# Changing a minibinder against a Burkholderia peptidase C39-like protein

The target, a Burkholderia peptidase C39-like domain-containing protein: MVDVRLNVGLVDQSGVKMTKSGSKEVKNACWYAAACMVSYYFRPGPRRGIPKLWQADRGLPEARILELCAAEGLVPLDQPDKITPEWLAAVLTDSGPIWAAGHFLDEPGHVIVITGIQHSVVHYNDPEGPPARTMLLGTLDSGRWKPDGLLVKDPSRY

The starting binder, 74 residues long: MSYVELFRDYVEALRPARRELRRLRRAGASFAELRAVFERAMTDPRSPLAQARRRLERFPDFKPGPPQLPLFPQ

Structure prediction before any mutation:
Amino acid sequence: MVDVRLNVGLVDQSGVKMTKSGSKEVKNACWYAAACMVSYYFRPGPRRGIPKLWQADRGLPEARILELCAAEGLVPLDQPDKITPEWLAAVLTDSGPIWAAGHFLDEPGHVIVITGIQHSVVHYNDPEGPPARTMLLGTLDSGRWKPDGLLVKDPSRY
Amino acid sequence: MSYVELFRDYVEALRPARRELRRLRRAGASFAELRAVFERAMTDPRSPLAQARRRLERFPDFKPGPPQLPLFPQ
């Protein structure tokens, strides 16, 4: 029986966007808010700035996930063909919260942060809120992007 | 090689280093020992991980730093 829960503070995507021009953009910021949640779990502190990848009113294209990794100190997981509760629990224990992109809850291209697993129930934060949501493991497994859709903190950086 | 190809090489080299850290932790290694092992993997010129990391250092957005073991929250 697996039961892993991490205490991950919610970062609301509406409150994290600030352009260098000073305007605020809330649309399509889920990928950045999720990256902040992962980073803040290990070291609360100032944001690393607005990433070079950021563009007003645009989400992060799937093809540029590795550029996000470089900018925000993340690395992709070696994803299994099928996600099991045991694998997810081991990753959460050894690597911390998981930035996860996929087709979740009928929303293509959405990003969440996996915070826990209990039996086959995945706990996560959604940057759109509210905090502390759940989904079945099968929903995560079928919706996650491959090969780079699951990211964790890079232990070699920051 | 492109940045993406080099970063994938780095990710592949990182996987066995992370497995070794996990194995040592399960075997009872102290946090100081785990940090030292990982630091050697990141700096030893014969290490595939150190070699892959060095190739990425030419890119200004790749900011190498001292080993951080967030795998084991402090």

The target site includes hydrophobic side chains (Phe42, Leu66, Val75, Tyr158), acids (Asp78, Asp94, Asp148, Asp154) and an arginine-rich loop (Arg43, Arg47, Arg48). All structures and outcomes here are computed predictions, unverified by measurement.

Each variant is compared with the parent sequence, the best design so far. The first parent has no reliable placement on the target.

## Leucine in place of Arg15

Q: Does leucine in place of the binder's Arg15 weaken the interaction?

A: Yes, the predicted interaction weakens. The first helix loses a positive charge, but neither version docks reliably, so no contact explains it.

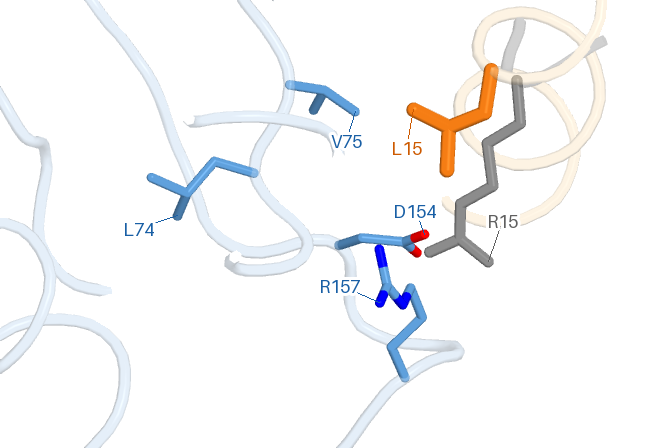
Leucine in place of Arg15 near target Leu74, Val75, Asp154 and Arg157, with the old binder overlaid on the new pose (old side chain gray, new orange, target blue). Only one of the repeated predictions is pictured each time, with dashes for its possible hydrogen bonds; the text counts only contacts that most of the models share.

## Valine in place of Gln68

Q: Is valine in place of the binder's Gln68 bad news for binding?

A: No, the prediction is neutral. In this previously unplaced loop, valine rests against target Tyr158 and forms a backbone hydrogen bond with Pro155, without clear benefit.

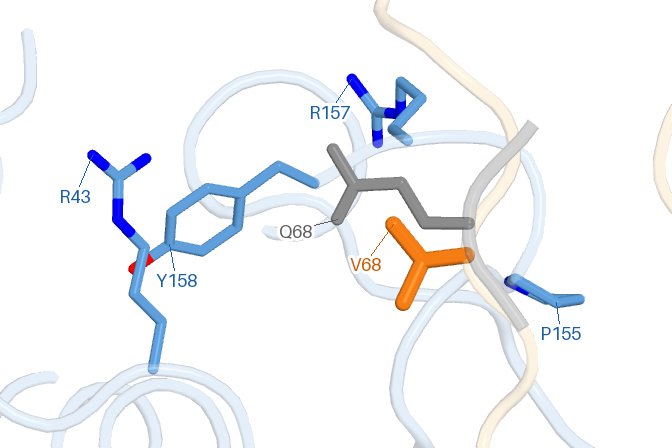
Valine in place of Gln68, with target Arg43, Pro155, Arg157 and Tyr158.

## Asparagine in place of Leu14

Q: Should asparagine in place of the binder's Leu14 be considered a downgrade?

A: Yes, a predicted downgrade. No dependable contacts emerge, though asparagine is more polar than leucine and may suit the first helix less well.

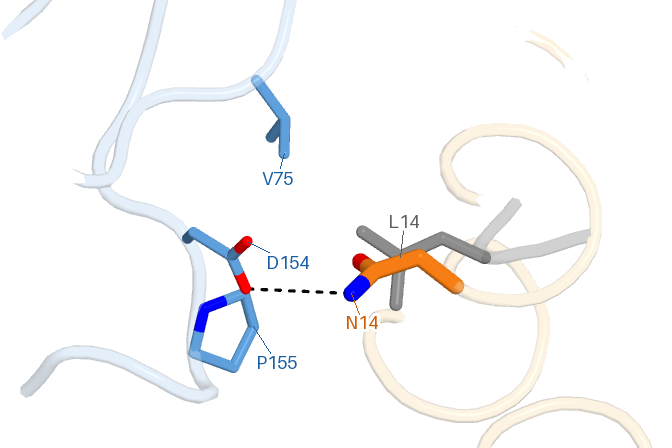
Asparagine in place of Leu14, with target Val75, Asp154 and Pro155.

## Phenylalanine in place of Arg8, histidine in place of Gln68

Q: With the binder's Arg8 changed to phenylalanine and Gln68 to histidine, is binding increased, decreased or unchanged?

A: Decreased, in the model. The first helix and the loop each gain a ring, but docking stays uncertain and neither change can be singled out.

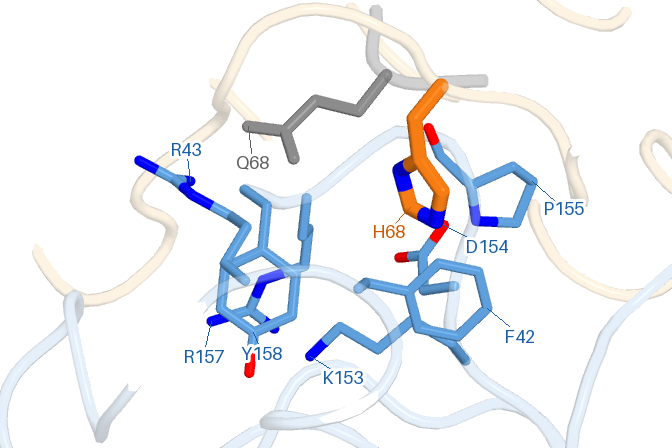
Histidine in place of Gln68, with target residues including Phe42, Arg43 and Tyr158.

## Tyrosine in place of Arg8

Q: With tyrosine in place of its Arg8, how well does the binder bind?

A: Less well, the model predicts. Although no pose is trustworthy, this lone change suggests that an aromatic ring is a poor substitute for the arginine.

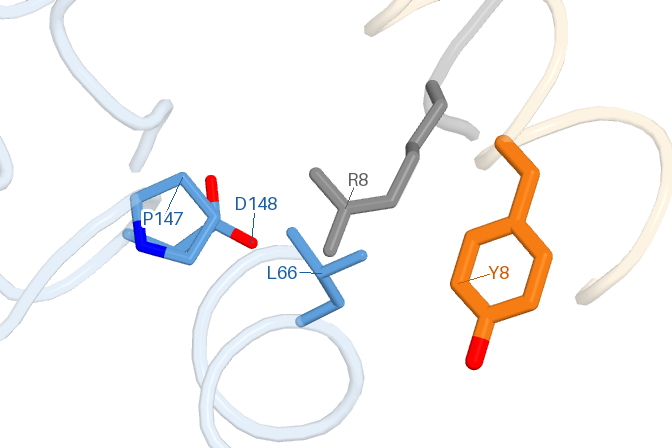
Tyrosine in place of Arg8, with target Leu66, Pro147 and Asp148.

## Tyrosine in place of Arg19

Q: Is tyrosine in place of the binder's Arg19 an upgrade?

A: No, more of a predicted sidegrade. The first helix tolerates losing this charge, but the binder still finds no settled position.

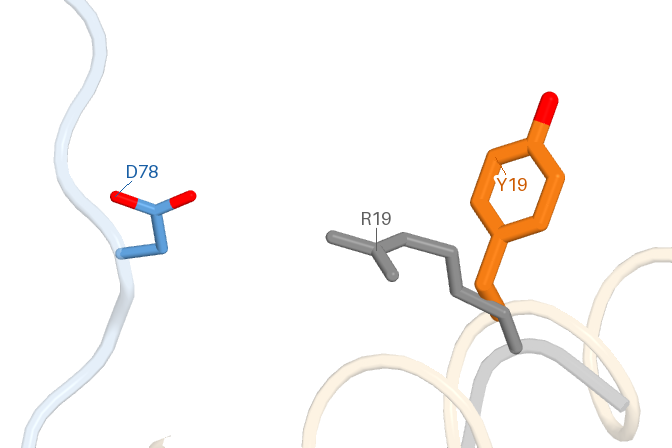
Tyrosine in place of Arg19, with target Asp78.

## Leucine in place of Tyr10

Q: Does leucine in place of the binder's Tyr10 weaken the interaction?

A: Yes, it is expected to. The first helix loses a ring and a hydroxyl, and without reliable contacts it is unclear which matters.

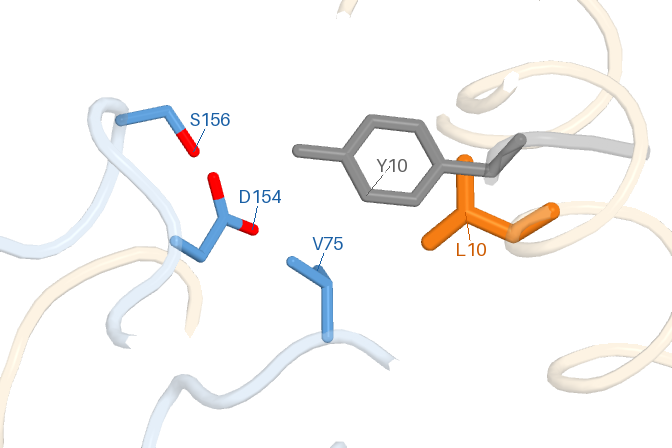
Leucine in place of Tyr10, with target Val75, Asp154 and Ser156.

## Alanine in place of Arg53

Q: Is alanine in place of the binder's Arg53 bad news?

A: Yes, predicted binding suffers. A long, charged side chain on the third helix shrinks to a methyl group, but uncertain docking leaves the cause open.

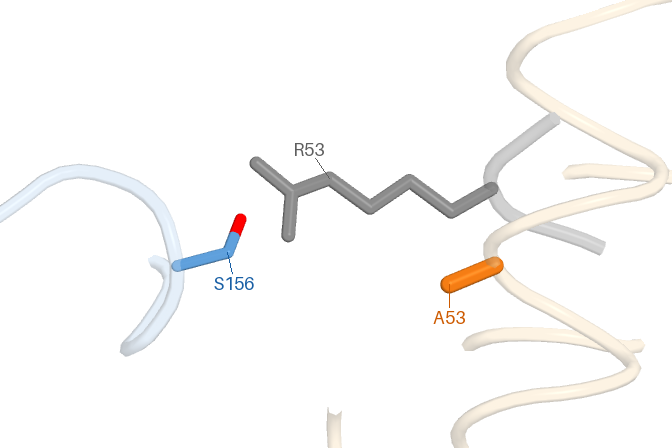
Alanine in place of Arg53, with target Ser156.

## Lysine in place of Arg8, leucine in place of Asp61

Q: Is changing the binder's Arg8 to lysine and Asp61 to leucine a downgrade?

A: No, the model sees a lateral move. Lysine preserves the helix's charge, leucine removes a loop acid, and the binder remains unplaced.

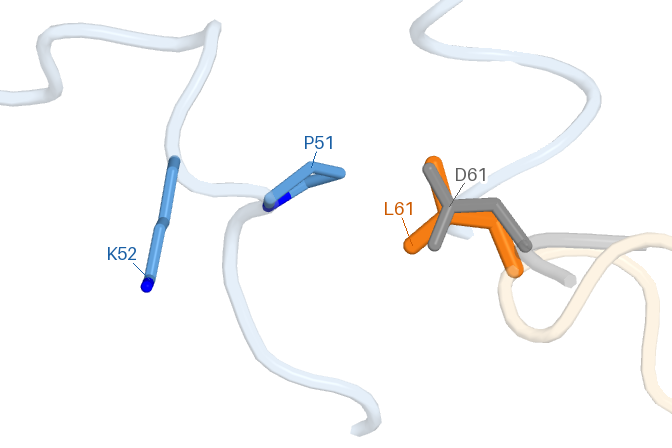
Leucine in place of Asp61, with target Pro51 and Lys52.

## Methionine in place of Tyr10

Q: Does methionine in place of the binder's Tyr10 leave binding increased, decreased or unchanged?

A: Predicted binding is decreased, again without a credible pose. Since leucine also falls short, hydrophobicity alone seems insufficient here.

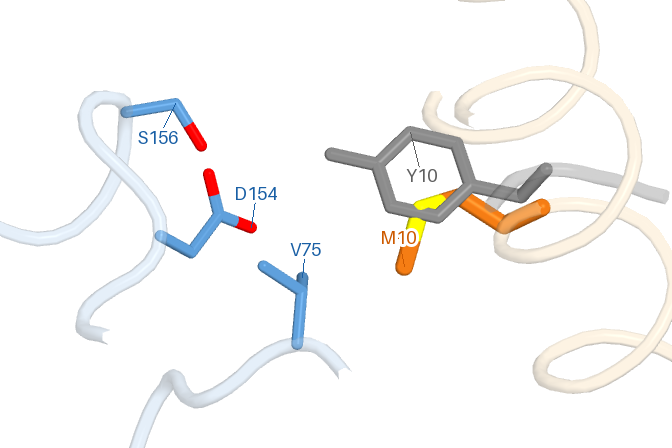
Methionine in place of Tyr10, with target Val75, Asp154 and Ser156.

## Phenylalanine in place of Tyr3, alanine in place of Leu6

Q: With phenylalanine in place of its Tyr3 and alanine in place of Leu6, how well does the binder bind?

A: Far better, the model predicts, and this becomes the parent sequence. The previously unplaced first helix now sets Phe3 against target Leu66, Glu67 and Ala70, while Ala6 makes no lasting contact. Losing the hydroxyl may suit this largely nonpolar patch, or the smaller alanine may help the helix settle; their contributions cannot be separated.

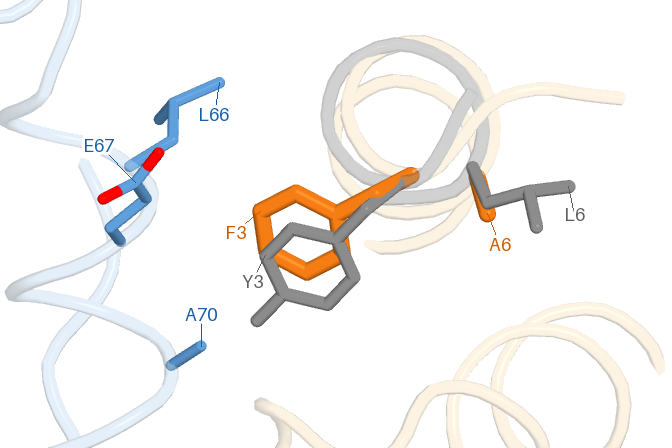
Phenylalanine in place of Tyr3 and alanine in place of Leu6, with target Leu66, Glu67 and Ala70.

## Tyrosine in place of Pro73

Q: Is tyrosine in place of the binder's Pro73 an upgrade?

A: No, a predicted downgrade. Neither loop residue holds onto the target, yet the binder shifts. Its Phe62 leaves target Ala70, and its Lys63 loses a backbone hydrogen bond to Ala70 and contact with Ala71. Proline's rigidity may help shape this tail.

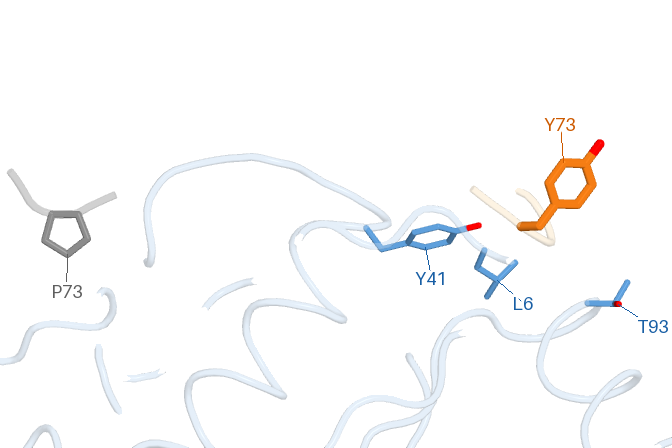
Tyrosine in place of Pro73 near target Leu6, Tyr41 and Thr93, with the old binder overlaid on the new pose.

## Arginine in place of Gln51

Q: Does arginine in place of the binder's Gln51 weaken the interaction?

A: No, the predicted interaction tightens, and the change is carried forward. This third-helix position has no stable target contact before or after, so the effect looks indirect. The binder shifts, bringing its Phe31 against target Phe42, Ser95 and Tyr158. That aromatic packing may outweigh the losses: binder Arg25's salt bridge to Asp94, Phe62's contact with Arg157 and Lys63's backbone bond to Ala70.

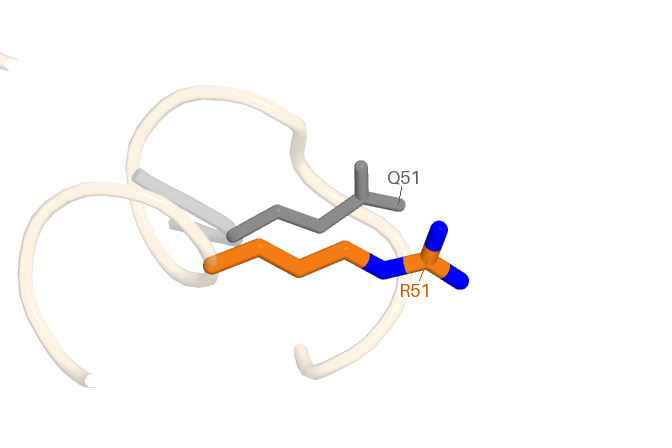
Arginine in place of Gln51, with no target residue close enough to draw.

## Arginine in place of Glu39

Q: Is arginine in place of the binder's Glu39 bad news?

A: No, predicted binding rises, giving a new parent sequence. On the second helix, glutamate only grazes target Arg43 and Ser156. Arginine hydrogen-bonds to the Ser156 backbone, which may compensate for its positive charge lying near Arg43. Meanwhile, binder Arg35 stops packing against Arg43, and binder Arg53 loses its bond to Ser156 but escapes the like charge of Arg157.

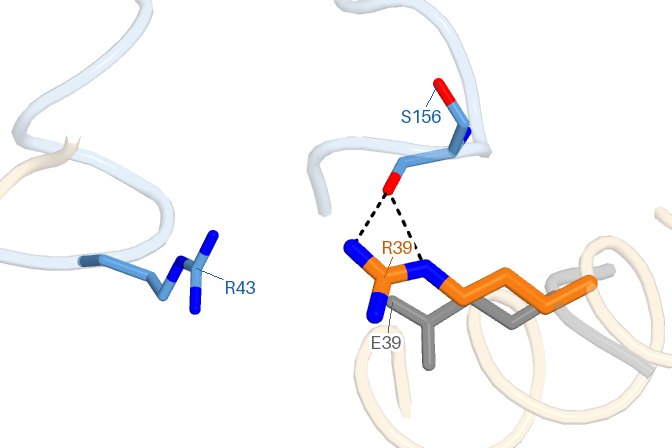
Arginine in place of Glu39, with target Arg43 and Ser156.

## Tyrosine in place of Phe31

Q: Should tyrosine in place of the binder's Phe31 be considered a downgrade?

A: Yes, a large predicted downgrade. This second-helix phenylalanine nestles among target Phe42, Asp94, Ser95 and Tyr158. Tyrosine keeps both aromatic partners and adds Tyr41 but leaves Asp94 and Ser95, suggesting that the hydroxyl fits poorly. Elsewhere, binder Phe3, Arg25 and Gln68 lose contacts with Glu67, Thr93 and Tyr40 respectively, and binder Arg53 returns beside Ser156 and Arg157.

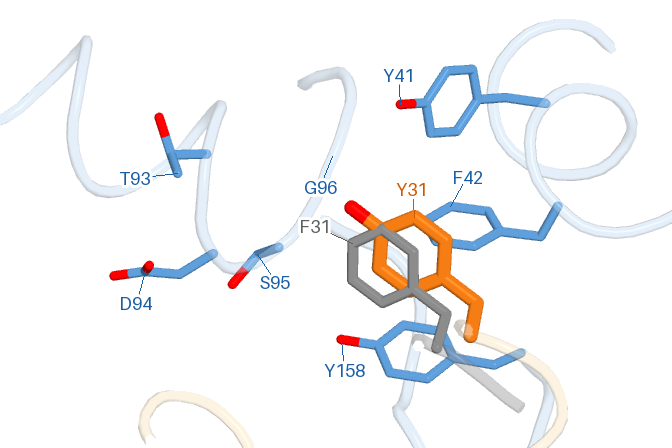
Tyrosine in place of Phe31, with target residues including Tyr41, Phe42, Asp94, Ser95 and Tyr158.

## Lysine in place of Arg8, glutamate in place of Arg18

Q: With the binder's Arg8 changed to lysine and Arg18 to glutamate, is binding increased, decreased or unchanged?

A: Sharply decreased, in the model. In the parent, Arg8 forms a salt bridge with target Asp148 and Arg18 hydrogen-bonds to Ser95. The variant docks differently: Lys8 has no steady partner, and Glu18 lies against target Leu105 and Leu136, bonding to the Leu136 backbone and Thr139. Reversing a charge facing an acid-bearing surface could be responsible, but neither change is tested alone.

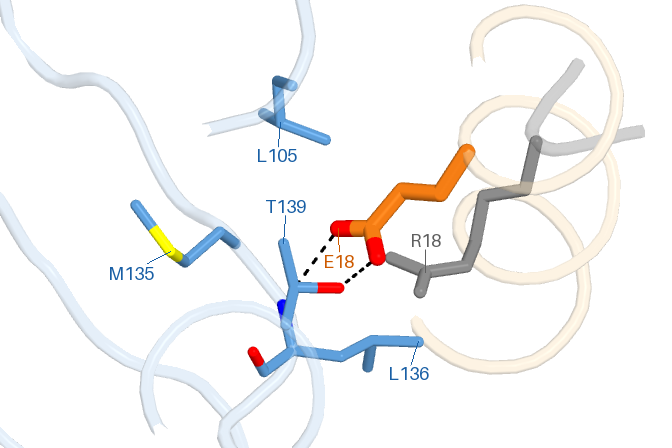
Glutamate in place of Arg18 near target Leu105, Met135, Leu136 and Thr139, with the old binder overlaid on the new pose.

## Glutamine in place of Phe31, asparagine in place of Gln68

Q: With glutamine in place of its Phe31 and asparagine in place of Gln68, how well does the binder bind?

A: Far less well, the model predicts. Position 31 loses its aromatic packing. The shorter asparagine loses Gln68's contacts with target Tyr40 and Arg47 and its hydrogen bonds to the Arg43 and Gly45 backbones. The binder shifts, pulling its Phe3 and Val4 off target Leu66, and new contacts with Ser156, Asp78 and Asp94 apparently cannot compensate. Either change could be responsible.

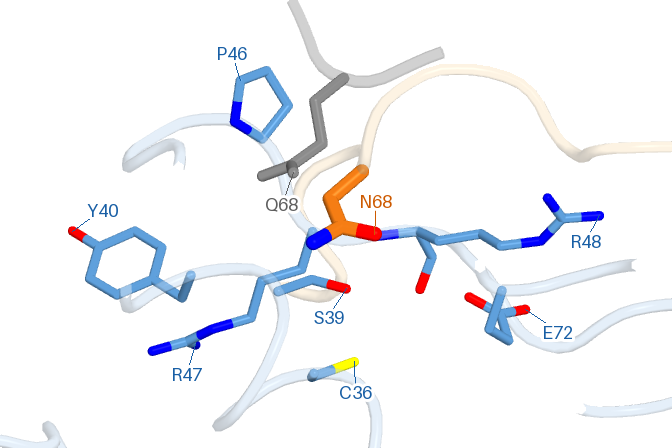
Asparagine in place of Gln68, with target residues including Tyr40, Pro46, Arg47 and Arg48.

## What this target wants

The best design carries Phe3, Ala6, Arg39 and Arg51. It has a confidently modelled interface and is predicted to bind far better than the start.

Its sequence: MSFVEAFRDYVEALRPARRELRRLRRAGASFAELRAVFRRAMTDPRSPLARARRRLERFPDFKPGPPQLPLFPQ

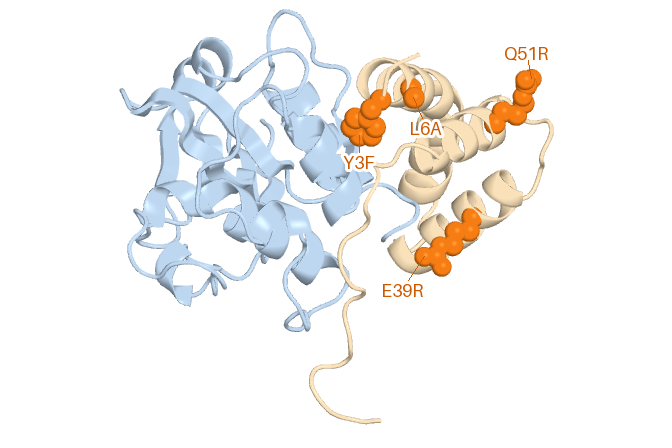
The final complex, with the target pale blue, the binder pale orange and the changed side chains as orange spheres.

The predictions favor a hydrophobic face on the binder's first helix: Phe3, Val4 and Phe7 around target Leu66, Val11 on Pro76, and Leu14 on Val75. On the second helix they favor Phe31 against target Phe42 and Tyr158, with Arg39 reaching the Ser156 backbone.

Binder arginines 8, 15, 26 and 53 pair with target Asp148, Asp78, Asp94 and Asp154 respectively. Binder Tyr10 hydrogen-bonds to Asp154, Arg18 to Ser95, and Gln68 to the backbone of the arginine-rich loop. Several of these roles rest on the final model alone.

The predictions argue against a hydroxyl on the ring at binder position 31, leucine or methionine at 10, asparagine at 14, and uncharged replacements at 8, 15 or 53. They also favor keeping Arg51 and Pro73, which appear to influence the pose without steadily touching the target.